# A minibinder against a Toprim domain-containing protein

Target, from Glutamicibacter: MSEATIRAFKLGVVADPASGHSNYRGRICIPYLVPNGDVMKLRFRAVPPYEGNAKYLDVAGGSPRMFNTQALTRGGRTIYITEGEVEAITLTQLGYPAVGIAGTQAWQPHFKRMLDGYSRIVVTVDNDDGGAGVEFANHVSAEMEDHEVIHVKAPEGHDINSLFVAESADAVNDLMRRALSTHS

Starting binder, 71 residues: MREEEFRAFARRKSDEIREFAERNRGERVVSKAFIEGDLLLVVTRRNGRWVVRGFDFGPPDVEEEVVEEFD

The binder's first strand makes backbone hydrogen bonds to the target's Leu72, Gly76 and Gly117. Its third strand lies against the target's helical His110, Arg113 and Met114, and the following loop reaches the target's Ser63 and Arg65.

Nothing here rests on a binding measurement; every structure and effect is a prediction. Each step alters the running best, initially the starting binder, and is compared with it. Changed residues are always the binder's, and their contact partners the target's.

## The sheet and its neighboring loops

Step 1 combines Leu40→Gln, Arg53→Tyr and Asp61→Tyr. Leu40 packs against the target's Met114, Arg53 lies against the like-charged Arg113, and Asp61 grazes Ser63. The variant is predicted to bind far worse. No reliable pose emerges; a polar glutamine may suit Met114 poorly, but the three effects cannot be separated.

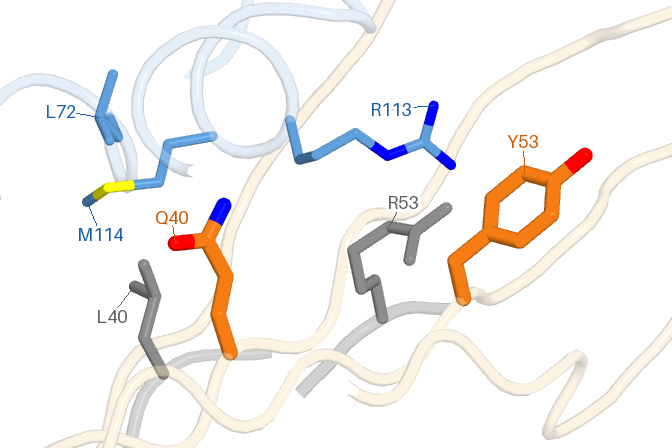
Leu40→Gln and Arg53→Tyr near the target's Leu72, Arg113 and Met114, with old side chains gray, new ones orange and target residues blue. Only one of the repeated predictions is pictured each time, with dashes for its possible hydrogen bonds; the text follows the consensus of the predictions, so the two can differ.

Step 2 makes Ala33→Arg, Arg53→Pro and Asp61→Asn. Ala33, in the first strand, hydrogen-bonds backbone to backbone with the target's Leu72 and nestles against Leu72 and Thr73; the others touch Arg113 and Ser63. Computed binding goes down sharply. The pose shifts, Arg33 meets Tyr118, Pro53 and Asn61 lack steady partners, and backbone bonds to Gly76 and Gly117 disappear. Arginine may be too large here, and proline may distort the third strand.

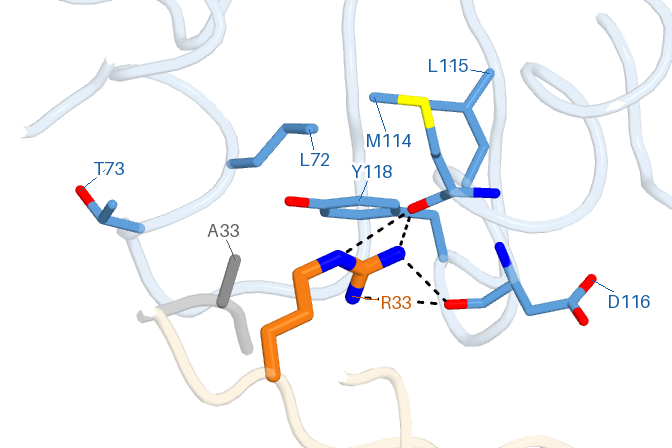
Ala33→Arg beside the target's Leu72, Thr73 and Tyr118.

Step 3 brings Ala33→Glu, Thr44→Leu and Phe55→Tyr. Ala33 sits on the target's Leu72 and Thr73, Thr44 on Gly117, and Phe55 on His110, Arg113 and Met114. Predicted binding is far worse. The model finds no dependable pose, perhaps because all three side chains grow where space is tight.

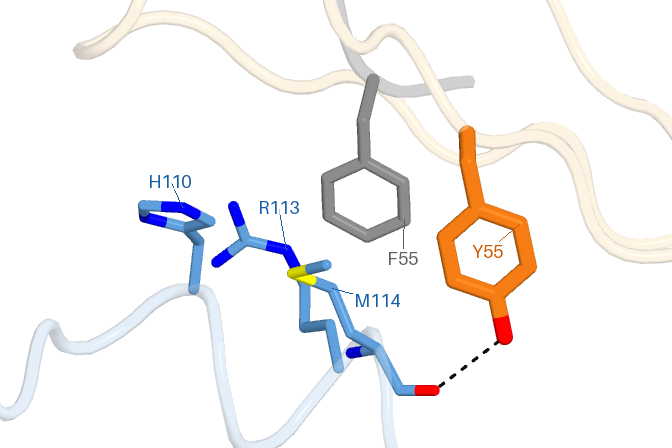
Phe55→Tyr with the target's His110, Arg113 and Met114.

Step 4 is Glu27→Ala alone, at a loop residue that only brushes the target's Arg77. Computed binding stays about level. Ala27 has no steady partner, suggesting that the glutamate contributes little. The change is not kept.

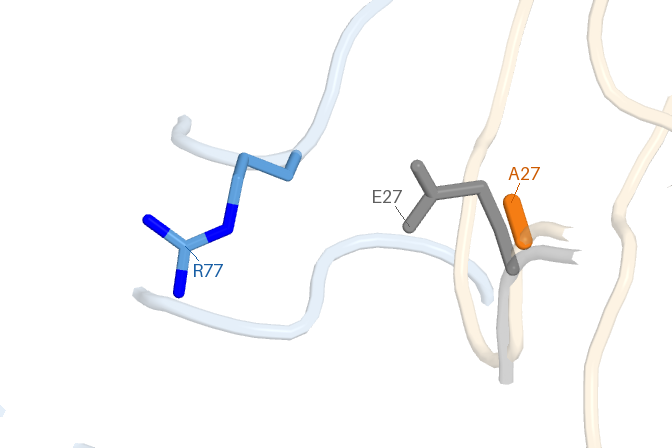
Glu27→Ala near the target's Arg77.

Step 5 joins Asp38→Thr, Phe55→Pro and Glu64→Lys. Asp38 grazes the target's Val34, Phe55 covers the helix, and Glu64, in the fourth strand, forms a salt bridge with Arg113. This design is predicted to bind much worse. Its pose is uncertain. Plausibly, proline removes aromatic packing and disturbs the strand, while lysine repels Arg113.

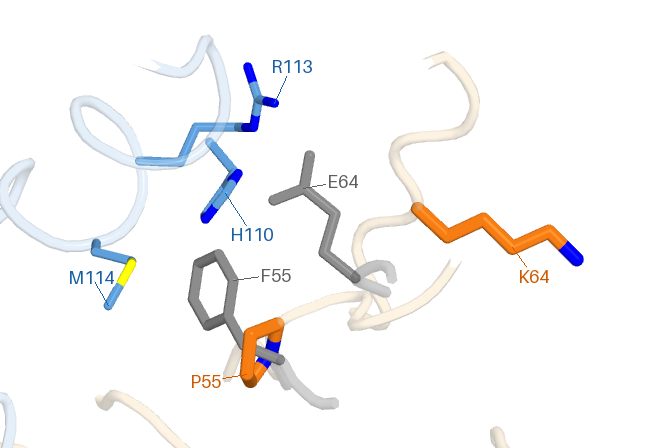
Phe55→Pro and Glu64→Lys, laid onto the earlier design's pose, with the target's His110, Arg113 and Met114.

## Contacts around the target's Arg65 and Arg113

Step 6 makes Ile35→Ser, Arg45→Lys and Phe57→Met. Ile35 rests on the target's Pro35 and Thr73, and Arg45 has no steady partner. The loop residue Phe57 packs on Met40 and Met114, with its backbone bonded to Arg65. Computed binding goes up, and this becomes the running best.

Ser35 keeps only Pro35, Lys45 remains unengaged, and Met57 preserves the phenylalanine's contacts. The binder's Gly58 and Asp61 gain hydrogen bonds to Arg65 and Ser63 respectively, while its Pro59 and Pro60 give up bonds there and its Arg46 loses a salt bridge to Asp116. Flexible methionine may let the loop settle, though no single change can be credited.

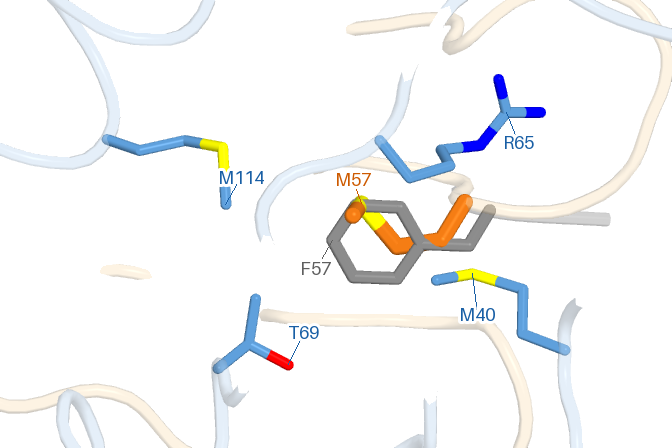
Phe57→Met among the target's Met40, Arg65 and Met114.

Step 7 combines Ser31→Thr, Arg53→Leu and Glu64→Thr. Ser31 bonds through its backbone to the target's Gly76 and packs on Gly117 and Tyr118; the other two flank Arg113. The result is predicted to bind worse. Thr31 retains the serine's contacts, Leu53 packs on Arg113, and Thr64 hydrogen-bonds to it. Losing the salt bridge may outweigh relief from the neighboring like charge.

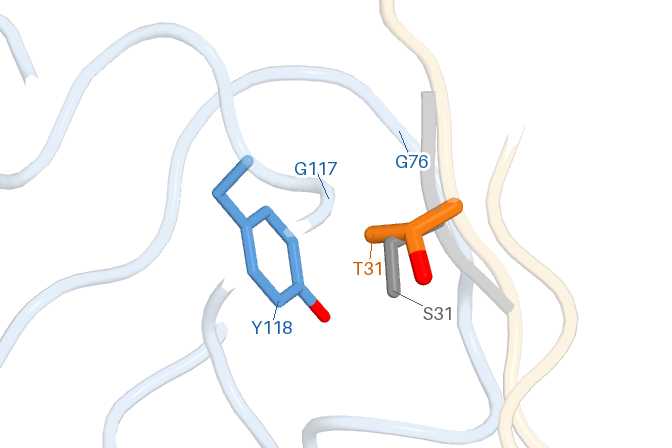
Ser31→Thr beside the target's Gly76, Gly117 and Tyr118.

Step 8 introduces Glu27→Ile, Ala33→Pro and Val62→Asn. In the running best, Glu27 forms a salt bridge with the target's Arg77, Ala33 pairs with Leu72, and Val62 packs on Arg65 and His110. Computed binding falls steeply. No trustworthy pose remains. Proline lacks a backbone NH and could break the pairing with Leu72, although the other changes may contribute.

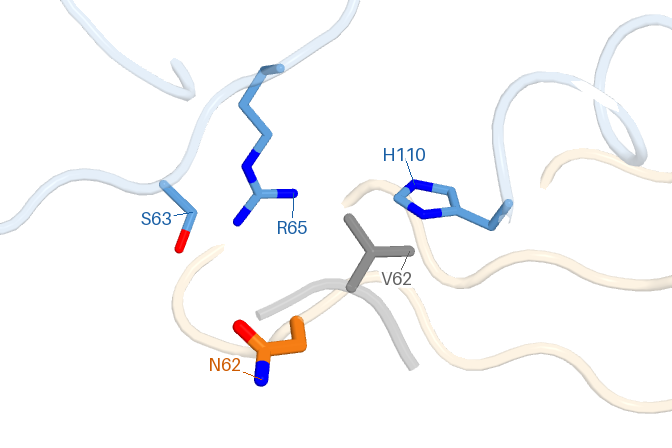
Val62→Asn near the target's Ser63, Arg65 and His110.

## The target's Asp116–Ser119 loop and the binder's periphery

Step 9 is Val29→Asp, at a first-strand residue lying on the target's Gly117 and Ser119. The variant is predicted to bind better and becomes the running best. Asp29 packs only on Ser119, and the binder's Val30 gains contact with Arg77, while its Arg46 and Asp61 lose hydrogen bonds to the target's backbone. A negative charge may suit the neighborhood of Arg77, but no salt bridge from Asp29 appears, so the contacts do not fully explain the gain.

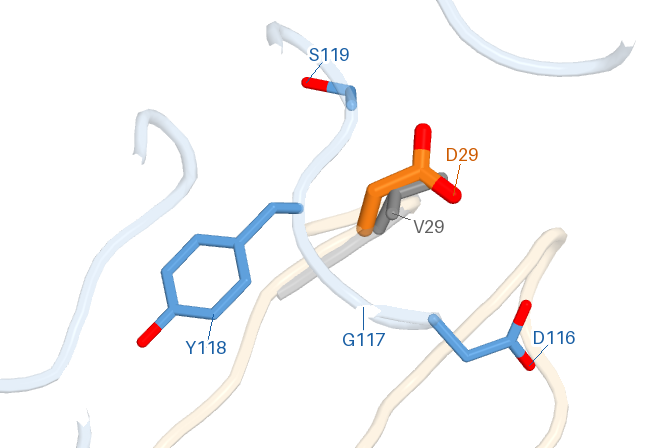
Val29→Asp beside the target's Gly117 and Ser119.

Step 10 makes Arg46→Tyr, Pro60→Ile and Glu64→Tyr. Arg46, in the second strand, packs on the target's Asp116 and His147 and bonds to the Asp146 backbone. Pro60 makes backbone bonds to Ser63 and Arg65, and Glu64 pairs with Arg113. Computed binding goes down a long way. Tyr46 hydrogen-bonds to Asp146 and His147, but Ile60 merely grazes Arg65 and Tyr64 has no steady partner. Those losses, or removing a positive charge near two aspartates, could account for it.

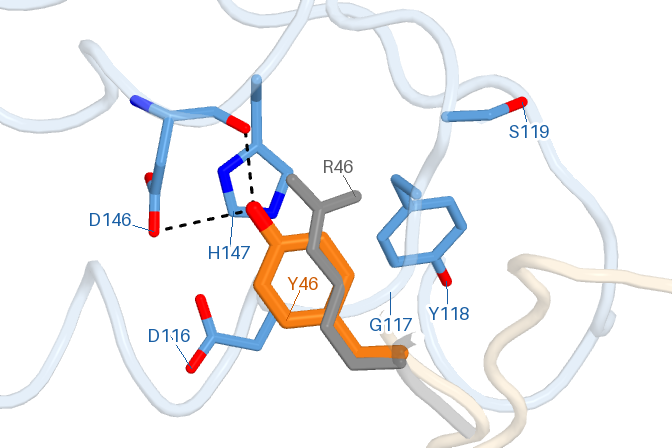
Arg46→Tyr with the target's Asp116, Gly117, Asp146 and His147.

Step 11 combines Ser31→Gly, Asp38→Glu and Met57→Ser. Ser31 packs on the target's Gly117 and Tyr118, Asp38 brushes Val34, and Met57 packs on Met40 and Met114. Predicted binding is essentially unchanged, and the running best stands. Gly31 and Ser57 lose their packing but keep backbone bonds to Gly76 and Arg65, and Glu38 stays marginal. New contacts, from the binder's Val42 to Met114 and its Arg46 to Asp146, may compensate.

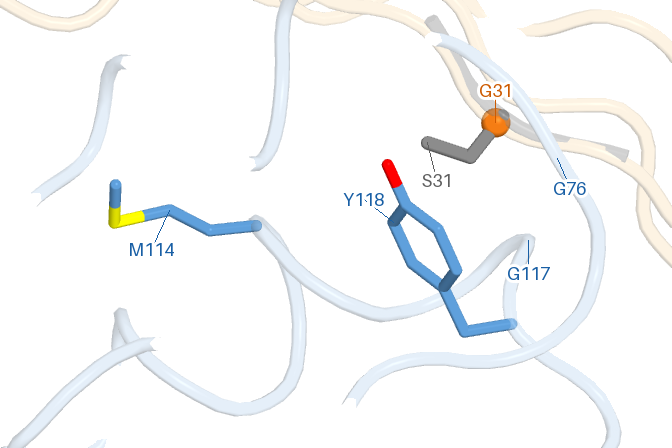
Ser31→Gly near the target's Gly76, Gly117 and Tyr118.

Step 12 brings three loop changes, Glu27→Pro, Asp38→Ser and Pro59→Lys. Glu27 pairs with the target's Arg77, while Asp38 and Pro59 skim Val34 and Arg65. Computed binding holds about steady, and nothing is carried forward. Pro27 loses the salt bridge, Ser38 still skims Val34, and the Lys59 backbone bonds to Arg65 as the binder's Gly58 lets go. These loops seem able to trade contacts.

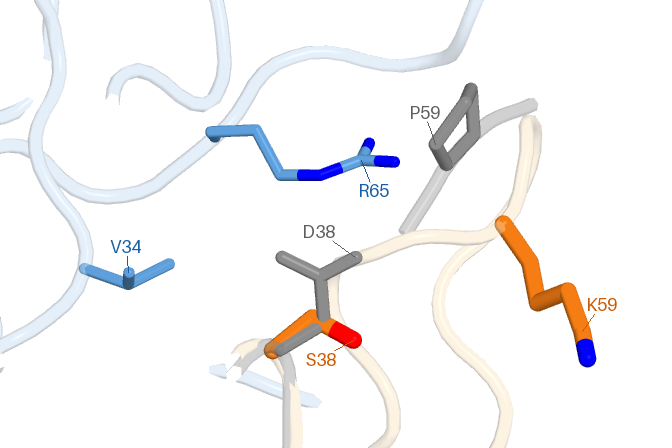
Pro59→Lys and Asp38→Ser with the target's Arg65 and Val34.

Step 13 makes Arg46→Gly, Arg53→Gln and Pro60→Leu. Arg46 reaches the target's Asp116, Asp146 and His147; Arg53 packs on Arg113 and now forms a salt bridge with Asp116; Pro60 bonds to Ser63 and Arg65. The design is predicted to bind far worse. Gly46 has no steady contact, Gln53 keeps only Arg113, and Leu60 only Ser63. Likely causes are removing both arginines beside Asp116 and loosening the loop.

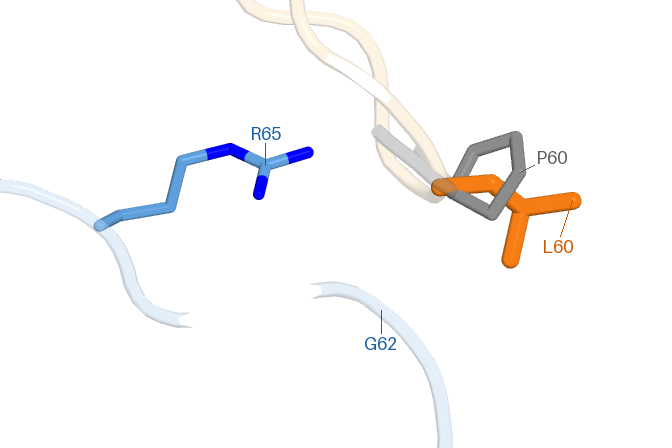
Pro60→Leu near the target's Gly62 and Arg65.

Step 14 is Glu27→Leu, replacing the salt-bridge partner of the target's Arg77. Computed binding barely moves, so the glutamate stays. Leu27 packs on Arg77 instead. With alanine also tolerated earlier, this charge pair appears dispensable.

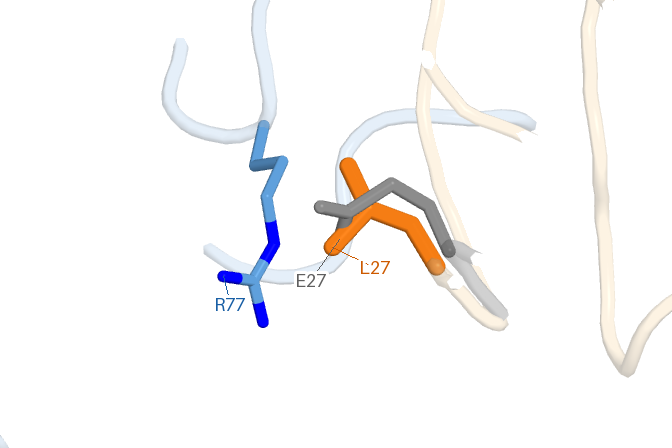
Glu27→Leu beside the target's Arg77.

Step 15 joins Val30→Leu, Lys45→Glu and Arg46→Gly. Val30 packs on the target's Gly76 and Arg77 and bonds to the Gly117 backbone, Lys45 grazes Gly117, and Arg46 meets Asp116, Asp146 and His147. Computed binding goes down heavily. Leu30 keeps the valine's contacts, while Glu45 and Gly46 have no steady ones. Losing Arg46 is the likeliest cause, though it is never changed alone.

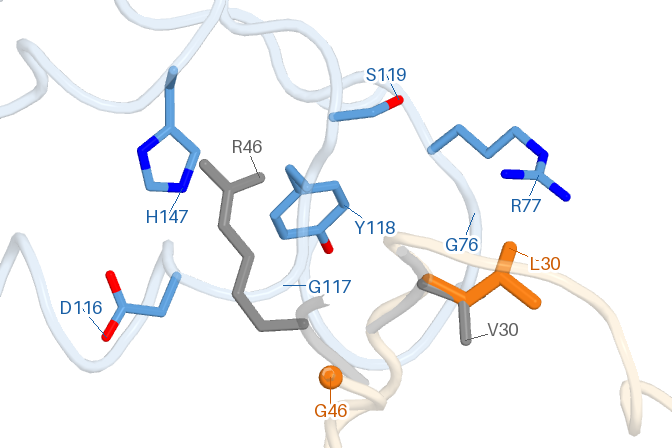
Val30→Leu and Arg46→Gly with the target's Gly76, Arg77, Asp116 and His147.

## The whole interface

The best design comes from step 9 and carries Val29→Asp, Ile35→Ser, Arg45→Lys and Phe57→Met. It is predicted to bind far better than the starting binder, with a confidently modelled interface.

Its sequence: MREEEFRAFARRKSDEIREFAERNRGERDVSKAFSEGDLLLVVTKRNGRWVVRGFDMGPPDVEEEVVEEFD

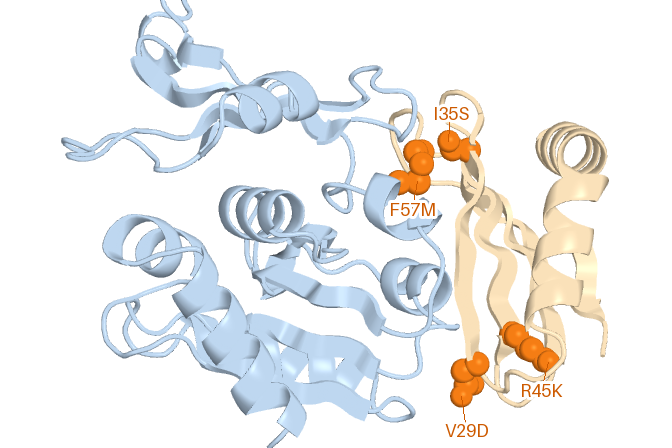
The final complex, with the target pale blue, the binder pale orange and side chains that differ from the start as orange spheres.

The predictions favor a binder whose positions 30, 31 and 33 pair backbones with the target's Gly117, Gly76 and Leu72, with small alanine at 33 and aspartate rather than valine at 29. They favor keeping the binder's Arg46 and Arg53 beside the target's Asp116, its Glu64 opposite Arg113, its aromatic Phe55 on the helix, and its Pro60 in the loop along Ser63 and Arg65. Binder positions 27, 38 and 59 appear permissive, and 57 accepts methionine or serine.

The changes to avoid are prolines in the contacting strands, large or charged residues at 33, and loss of the charge pairing around the target's Asp116 and Arg113. These cautions come from combined changes, so each is an inference.